A lone tryptophan sits near the N terminus of the target, a DUF5666 domain-containing protein from Acidobacteriota, at the edge of a site built from strands, loops and a short helix. The binder is a 65-residue miniprotein. Every structure and outcome here is a computational prediction, judged where the two proteins meet, and none is measured.

Target sequence: MIWQMSLLDHLRMNKEPNPSNKKPGTTLPGTVEKIIKPTDPSLPEKAQIDVEGADDLYREIRIENTLTDENGNKVGLNEGAQVDVTIEADRADTTKKK

Starting binder: DDRDATITPIYDEDGQLVGASVTFDDGSFVIGHRTRNGALIMISQAKDEEQKEAAYEAIKALLAS

This is the structural model for those sequences.
Amino acid sequence: MIWQMSLLDHLRMNKEPNPSNKKPGTTLPGTVEKIIKPTDPSLPEKAQIDVEGADDLYREIRIENTLTDENGNKVGLNEGAQVDVTIEADRADTTKKK
Amino acid sequence: DDRDATITPIYDEDGQLVGASVTFDDGSFVIGHRTRNGALIMISQAKDEEQKEAAYEAIKALLAS
Repeated sequence: MIWQMSLLDHLRMNKEPNPSNKKPGTTLPGTVEKIIKPTDPSLPEKAQIDVEGADDLYREIRIENTLTDENGNKVGLNEGAQVDVTIEADRADTTKKK
Repeated sequence: DDRDATITPIYDEDGQLVGASVTFDDGSFVIGHRTRNGALIMISQAKDEEQKEAAYEAIKALLAS
């Protein structure tokens, strides 16, 4: 079952924007470095995303490279695509510093 | 702005719900994925901060269910 316009639109309508409110997190730019195609064609391909500014050893993220566009077609990211990478913590996993 | 959006759940190899993607009709998207430690990683290409925030909240709501 596909969730479409009504759920997302409902969330947007019930949300009061407040420019001073921020969630705990950080955003770094990322670039799709390569697409990893498995030998077994029944397995999904993955996008390897290089996160700029991260340490070399830990700067890569791999995600399944399958999106569904507005027409129901499956699409994927291309090599070189520029994205934002945002990491957000659950409040329960944070420590107050005030 | 009432734009159409499609939300698609993402499952790992064991069938566990680990993320979701939201795609808008202008080509903007957000993919959210939960880490083993409970953090949420979002990967996005969105032109509108309100779209991005709405998509993020929809993903969080799906993953909380």

At the start, the binder's fourth strand pairs with target Asp84, Thr86 and Glu88, while its first strand pairs near that tryptophan, Trp3. Each candidate adds mutations to the working design, the best binder so far, and is compared with it.

Binder Asp1 hydrogen-bonds to target Arg12 through backbone, Ile41 in the fourth strand grazes target Ile61, Val85, Thr86 and Ile87, and helical Gln51 has no steady partner. How would you characterise the impact of Asp1→Gln, Ile41→Lys and Gln51→Asp on the bound state? It is predicted to be greatly destabilised, and no reliable pose emerges. A lysine among largely nonpolar neighbours is a plausible cause, though the mutations are not tested separately.

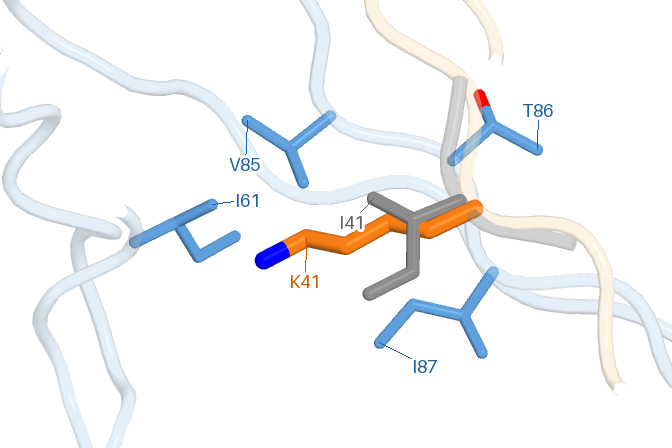
Ile41→Lys, overlaid on the earlier pose, with the old side chain gray, the new one orange, and target Ile61, Val85, Thr86 and Ile87 blue. These views use one predicted model apiece and draw its polar contacts as dashes; the discussion ignores those that don't recur across predictions.

Thr35, in the binder's third strand, makes no lasting target contact. Does predicted binding get worse or better with Thr35→Asp? Much better, and this becomes the working design. Asp35 hydrogen-bonds to target Tyr58, and binder Ile41 now packs against that tyrosine, although Phe24 loses target Leu8. A carboxylate is a good acceptor for a tyrosine hydroxyl and may hold this target loop in place.

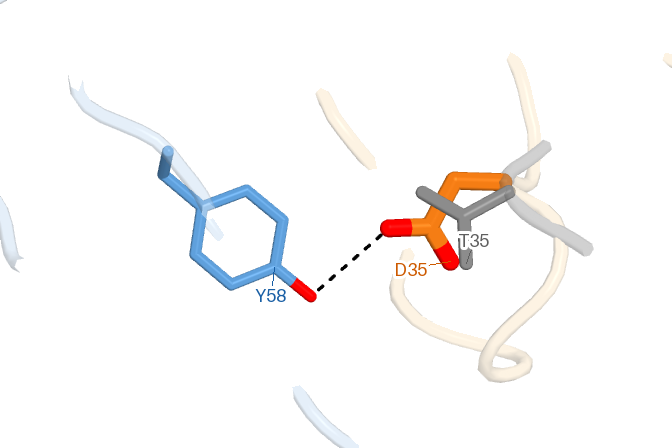
Thr35→Asp with target Tyr58.

On the same strand, Ile31 rests against target Leu67. Is Ile31→Val predicted to improve on the working design? No, the two are roughly equal, so isoleucine stays. The shorter valine only brushes Leu67, while binder Phe24 regains target Leu8, perhaps offsetting the loss.

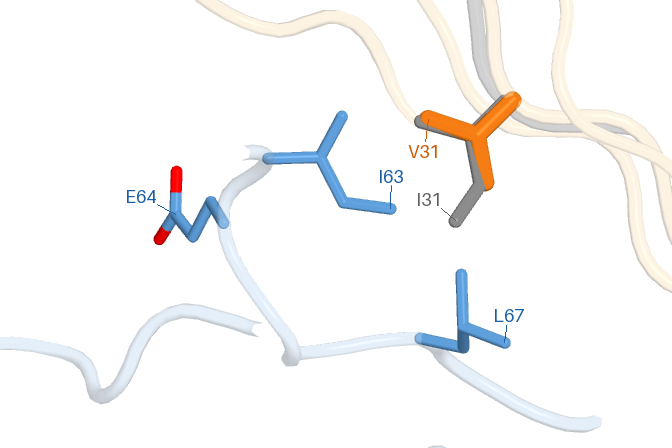
Ile31→Val with target Ile63, Glu64 and Leu67.

Binder Asp4, in a loop, skims target Met5, and Ile10, in the first strand, skims target Glu64. What do Asp4→Tyr and Ile10→Met do to the bound state? It is essentially unaltered in the model, and neither is kept. Tyr4 lightly touches target Met5 and Ser6, and Met10 remains marginal to Glu64, so both seem too peripheral to matter.

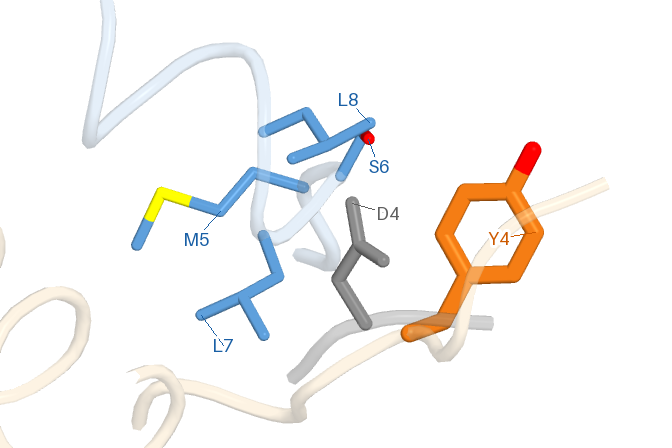
Asp4→Tyr with target Met5, Ser6, Leu7 and Leu8.

Phe29, in the binder's third strand, packs against target Leu67 and Leu77, and Leu40 pairs its backbone with target Glu88. Is binding expected to be worse or better with Phe29→Tyr and Leu40→Ala? Far worse, with no trustworthy pose. Burying a hydroxyl among leucines could be costly, as could removing bulk from the pairing strand, and this candidate cannot tell the two apart.

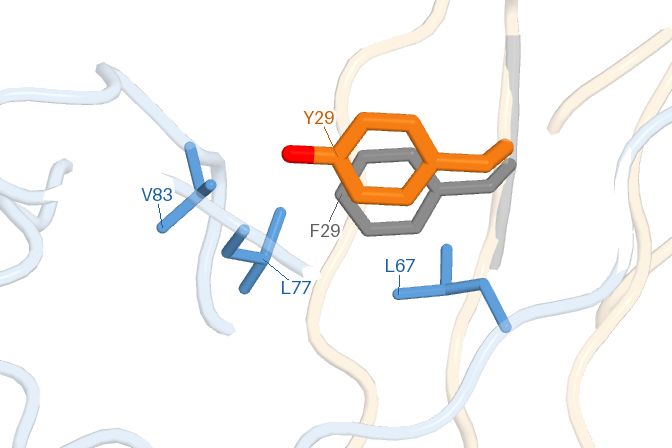
Phe29→Tyr with target Leu67, Leu77 and Val83.

The binder's loop residue Arg3 has no steady partner, whereas Met42 makes a backbone hydrogen bond with target Thr86. Would Arg3→Gly with Met42→Lys be an improvement? No, it is predicted to be a large step backward, and the complex cannot be modelled with confidence. Glycine may loosen the N terminus, or a charge may suit position 42 poorly.

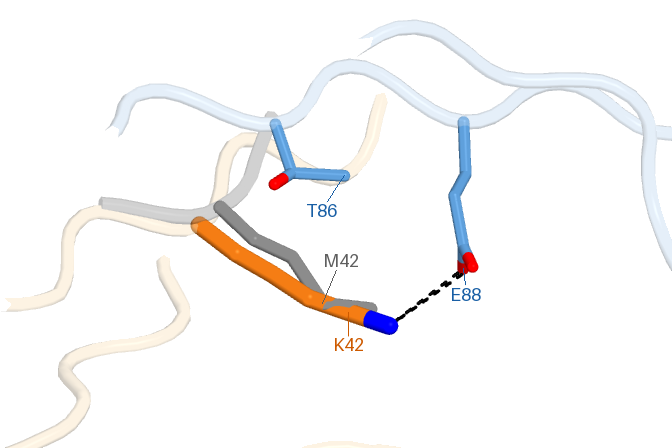
Met42→Lys with target Thr86 and Glu88.

In the binder's second strand, Thr23 packs against target Leu67 and hydrogen-bonds to the backbone of target Thr68. Binder His33 grazes target Ile63, and Gln45 lies against target Gln82 and Val83, bonding to the former's backbone. How do Thr23→Val, His33→Tyr and Gln45→Asn affect the bound state? It is predicted to be stabilised, and all three join the working design. Val23 packs against target Asp69, Tyr33 settles onto Ile63, and binder Phe29 reaches Val83, while Asn45 hardly meets Gln82. Better nonpolar packing seems to outweigh the lost hydrogen bonds, though no single mutation can claim the gain.

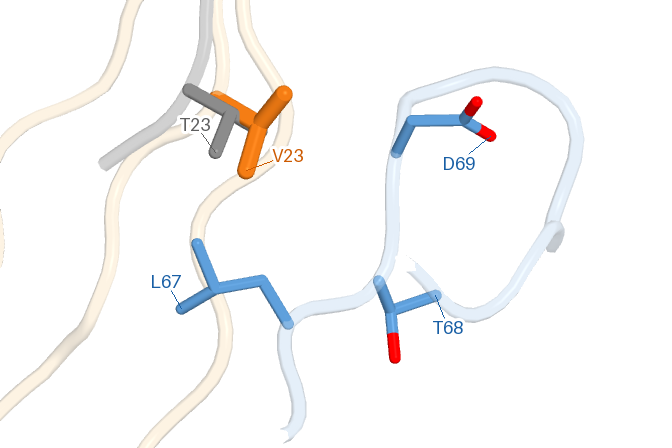
Thr23→Val with target Leu67, Thr68 and Asp69.

Ile43, in the binder's fourth strand, sits among target Ile49, Ile63, Val83 and Val85. Does modelled binding get worse or better with Ile43→His? Much worse, and no dependable pose is found. This mutation stands alone, so the loss is its own. A flat, polar imidazole probably fits badly in an aliphatic pocket that offers its nitrogens no side-chain partners.

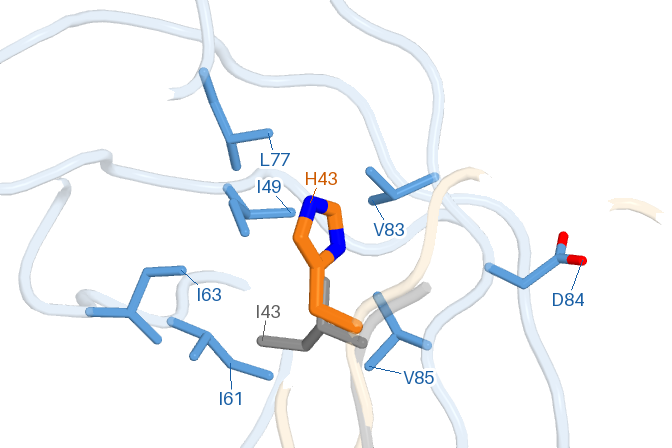
Ile43→His, overlaid on the earlier pose, with target Ile49, Ile61, Ile63, Leu77, Val83, Asp84 and Val85.

Binder Asp25 lies in a loop near the like charge of target Glu70. Ala39 brushes target Tyr58, Glu88 and Ala89, and helical Lys60 forms a salt bridge with that glutamate. Do Asp25→Tyr, Ala39→Phe and Lys60→Tyr improve on the working design? No, the prediction is about level, and none is adopted. Tyr25 grazes Glu70, Phe39 packs against target Tyr58, Ile87 and Ala89, and binder Asn37 bonds to Tyr58, but Tyr60 finds no steady partner. The lost salt bridge may cancel the gains.

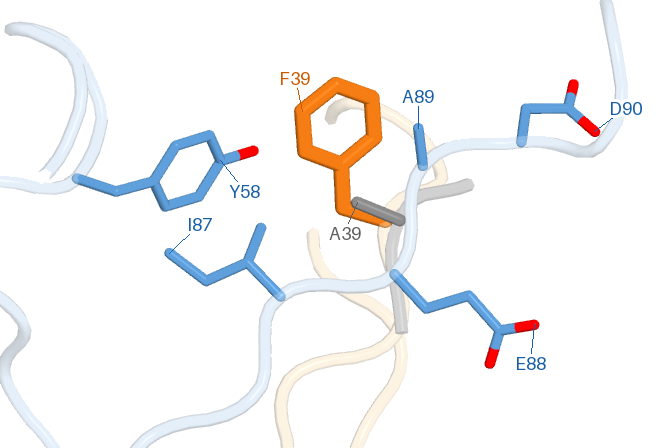
Ala39→Phe with target Tyr58, Ile87, Glu88, Ala89 and Asp90.

Binder Asp1 now has no stable contact, while Met42 both pairs with target Thr86 and packs against it. What is the impact of Asp1→Ser and Met42→Phe on the bound state? It is stabilised in the model, and both are carried forward. Ser1 remains free and Phe42 keeps the same contacts, so the contacts alone do not explain the gain. A rigid ring may cover the threonine better than flexible methionine does.

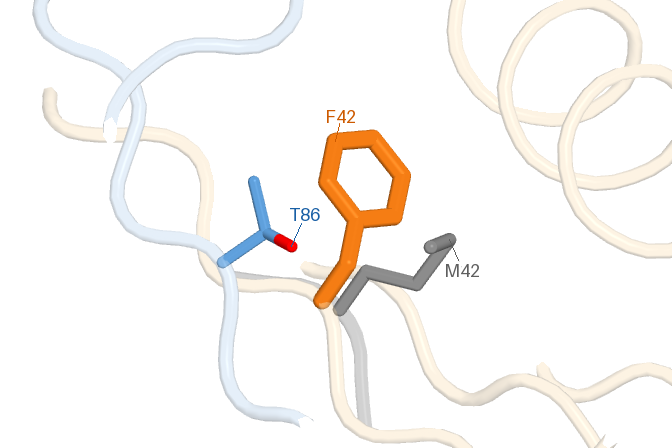
Met42→Phe with target Thr86.

Ser21, in the binder's second strand, just reaches target Leu67. Is predicted binding worse or better with Ser21→Glu? Most likely neither, and serine stays. Glu21 does pack against Leu67, but any benefit may be spent on bringing a charge beside a leucine.

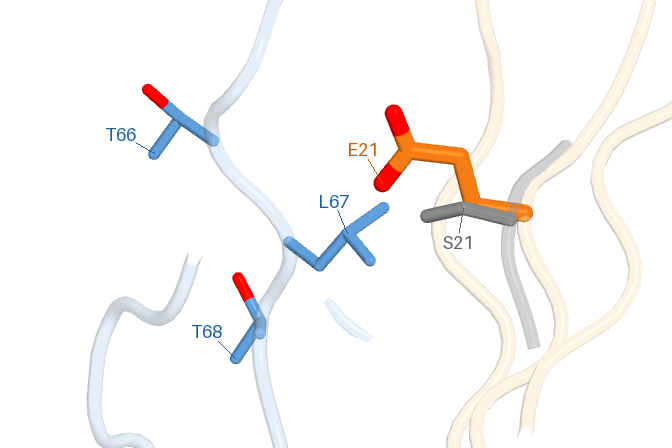
Ser21→Glu with target Thr66, Leu67 and Thr68.

Thr8, in the binder's first strand, grazes target Thr68, and Phe42 covers target Thr86. Are Thr8→Phe and Phe42→Leu together an improvement? No, a predicted step backward. Phe8 packs against target Ile2 and Thr68, Leu42 retains its Thr86 contacts, and binder Tyr56 bonds to Thr86, while binder Thr6 loses target Asp69. Leucine may be a poorer cover than the ring, or Phe8 may disturb its own strand.

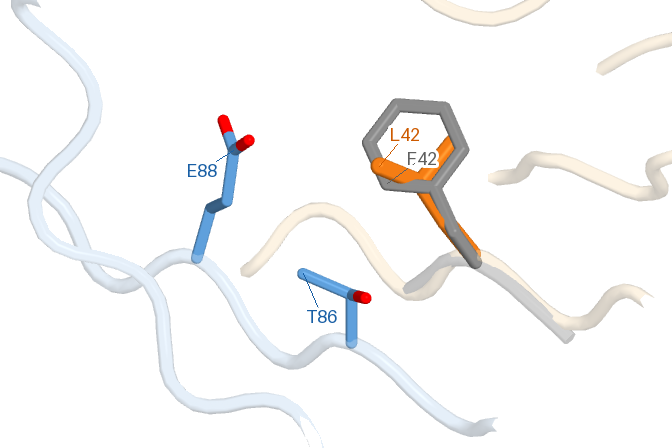
Phe42→Leu with target Thr86 and Glu88.

Binder Ser1 has no steady partner, Ser21 skims target Leu67, and Asp25 skims target Glu70. How does the bound state respond to Ser1→Val, Ser21→Ala and Asp25→Glu? It is predicted to be destabilised. Val1 and Ala21 add no contacts, while the longer Glu25 presses against Glu70. Repulsion between the carboxylates is a reasonable, unisolated suspect.

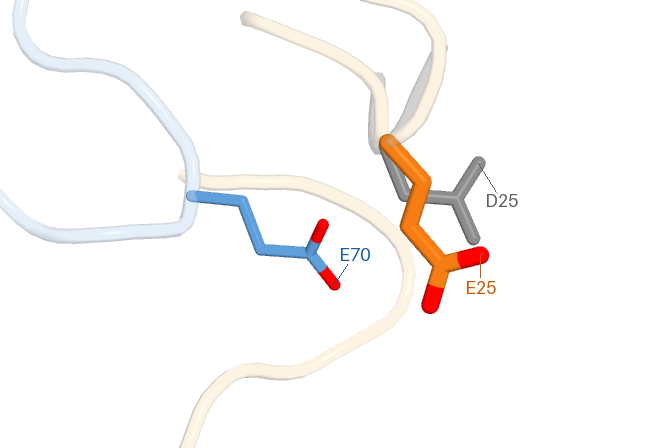
Asp25→Glu with target Glu70.

In the binder's second strand, Ser21 makes glancing contact with target Leu67, as Val22 does with target Leu7. Is binding expected to get worse or better with Ser21→Thr and Val22→Met? Better, and both enter the working design. Thr21 packs against Leu67, while Met22 still only brushes Leu7. Threonine favors strands and, unlike glutamate, reaches the leucine without a charge, though methionine may contribute too.

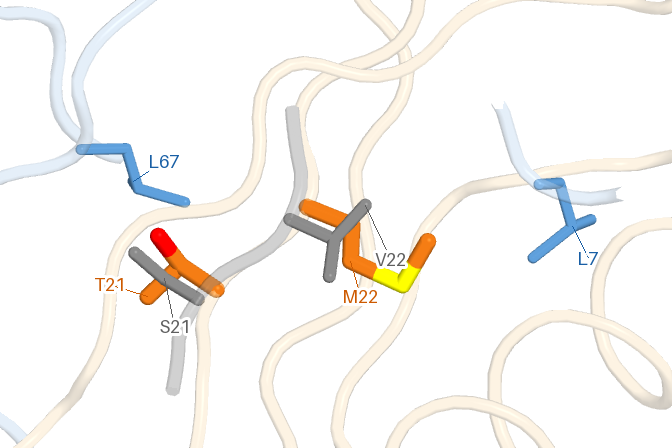
Ser21→Thr and Val22→Met with target Leu7 and Leu67.

Binder Phe42 lies over target Thr86, and the loop residue Asn45 lightly touches target Gln82. Do Phe42→Ser and Asn45→Ser improve on the working design? No, they are computed to be a step backward. Ser42 keeps the backbone hydrogen bond but not the packing, Ser45 loses touch with the target, and the binder shifts. Strand pairing apparently benefits from side-chain support.

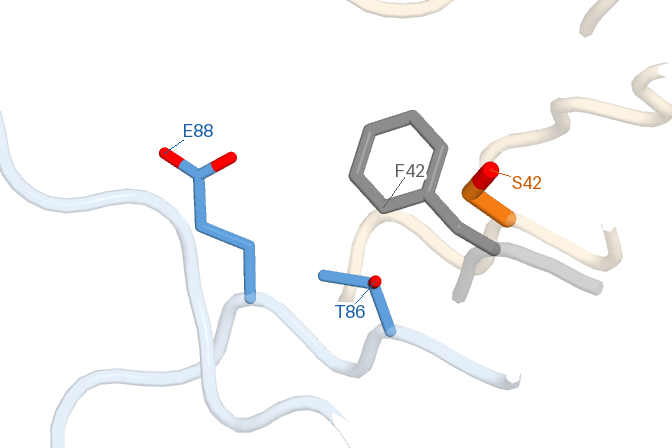
Phe42→Ser with target Thr86 and Glu88.

Binder Asp25 is close to target Glu70, Asp35 bonds to and packs against target Tyr58, and Gln51 grazes target Leu7. What do Asp25→Tyr, Asp35→Phe and Gln51→Tyr do to the bound state? It is strongly destabilised in the model. Tyr25 skims Glu70 and Tyr51 packs against Leu7, but Phe35 has no steady contact. The binder moves, gaining contacts with target Ser6 and Thr68 while Thr6, Ile41 and Phe42 lose their packing on target Asp69, Tyr58 and Thr86, respectively. Given how much Asp35 helped on its own, its removal is the likeliest cause.

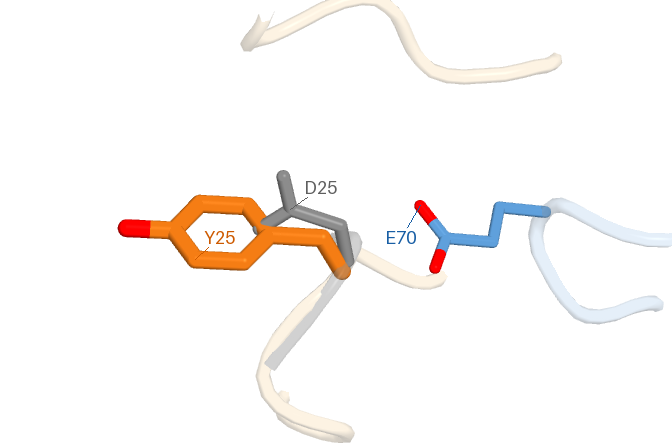
Asp25→Tyr with target Glu70.

Binder Tyr33 packs against target Ile63, and Phe42 against target Thr86. Does predicted binding get worse or better with Tyr33→Glu and Phe42→Ser? Far worse. Glu33 still meets Ile63 and bonds to the backbone of target Glu64, while Ser42 keeps only its backbone bond. Nearby contacts rearrange, with binder Phe29 losing target Val83 and Ile41 trading target Ile87 for Ile61. The drop exceeds that of the earlier Ser42 candidate, suggesting that a charge beside Ile63 is costly.

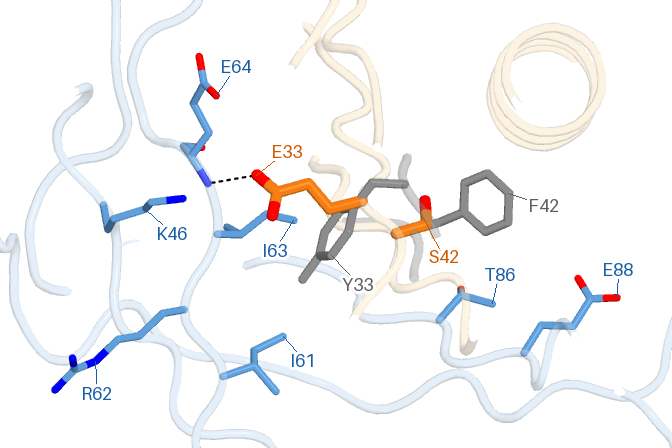
Phe42→Ser and Tyr33→Glu with target Lys46, Ile61, Arg62, Ile63, Glu64, Thr86 and Glu88.

With the same binder rings resting on target Ile63 and Thr86, is Tyr33→Glu combined with Phe42→Met an improvement? No, a large step backward is predicted. Both new residues pack against the old partners. Binder Ile7 and Ile43 gain target Trp3 and Ile61, respectively, and binder Asp2 approaches the like charge of target Asp9. Since methionine served at position 42 in earlier working designs, suspicion falls mainly on Glu33.

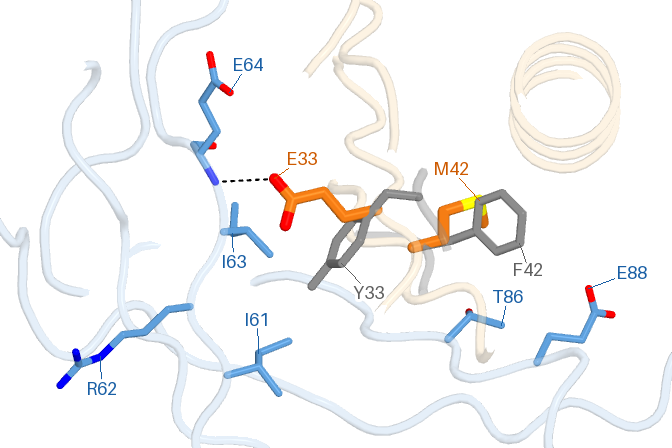
Phe42→Met and Tyr33→Glu with target Ile61, Arg62, Ile63, Glu64, Thr86 and Glu88.

Binder Phe42 covers target Thr86, and Ala61, in the helix, packs against target Asn14. How would you characterise the impact of Phe42→Asn and Ala61→Gln? The bound state is expected to be destabilised. Asn42 preserves the backbone bond without the packing, as serine did, and Gln61 makes no lasting contact. Either loss could contribute.

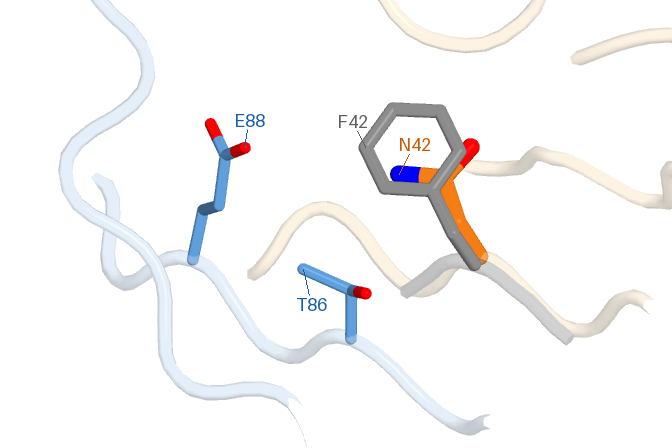
Phe42→Asn with target Thr86 and Glu88.

The best design overall carries Asp1→Ser, Ser21→Thr, Val22→Met, Thr23→Val, His33→Tyr, Thr35→Asp, Met42→Phe and Gln45→Asn. It is predicted to be far better than the start, with a confidently modelled interface.

Final binder: SDRDATITPIYDEDGQLVGATMVFDDGSFVIGYRDRNGALIFISNAKDEEQKEAAYEAIKALLAS

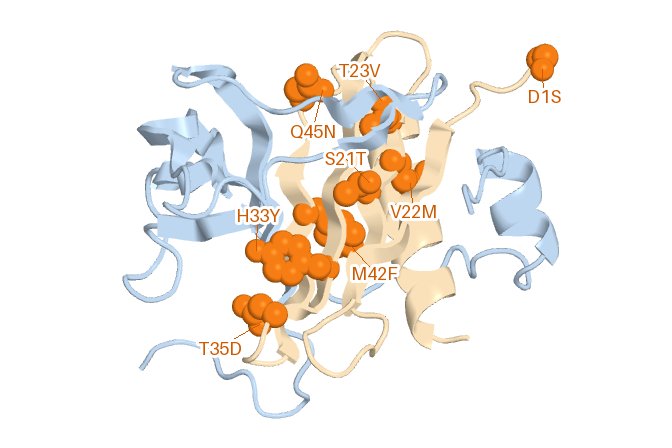
The whole final complex, with the target pale blue, the binder pale orange, and side chains that differ from the start as orange spheres.

The predictions favor a binder that pairs the backbone of positions 40, 42 and 44 with target Glu88, Thr86 and Asp84, flanked by salt bridges from binder Lys60 and Lys52. They favor an aliphatic Ile43 in the pocket of target Ile49, Ile63, Val83 and Val85, and a hydrogen-bond acceptor, Asp35, facing target Tyr58. These two positions have the cleanest evidence, each coming from a single mutation.

Combined mutations suggest the rest: aromatic rings at binder positions 29, 33 and 42, against target Leu77, Ile63 and Thr86, and uncharged, branched side chains at 21 and 23 along target Leu67. Position 31 accepts isoleucine or valine. The models argue against polar or charged groups at binder positions 41 and 43, an acid at 33, a small polar residue at 42, and a longer acid reaching toward target Glu70.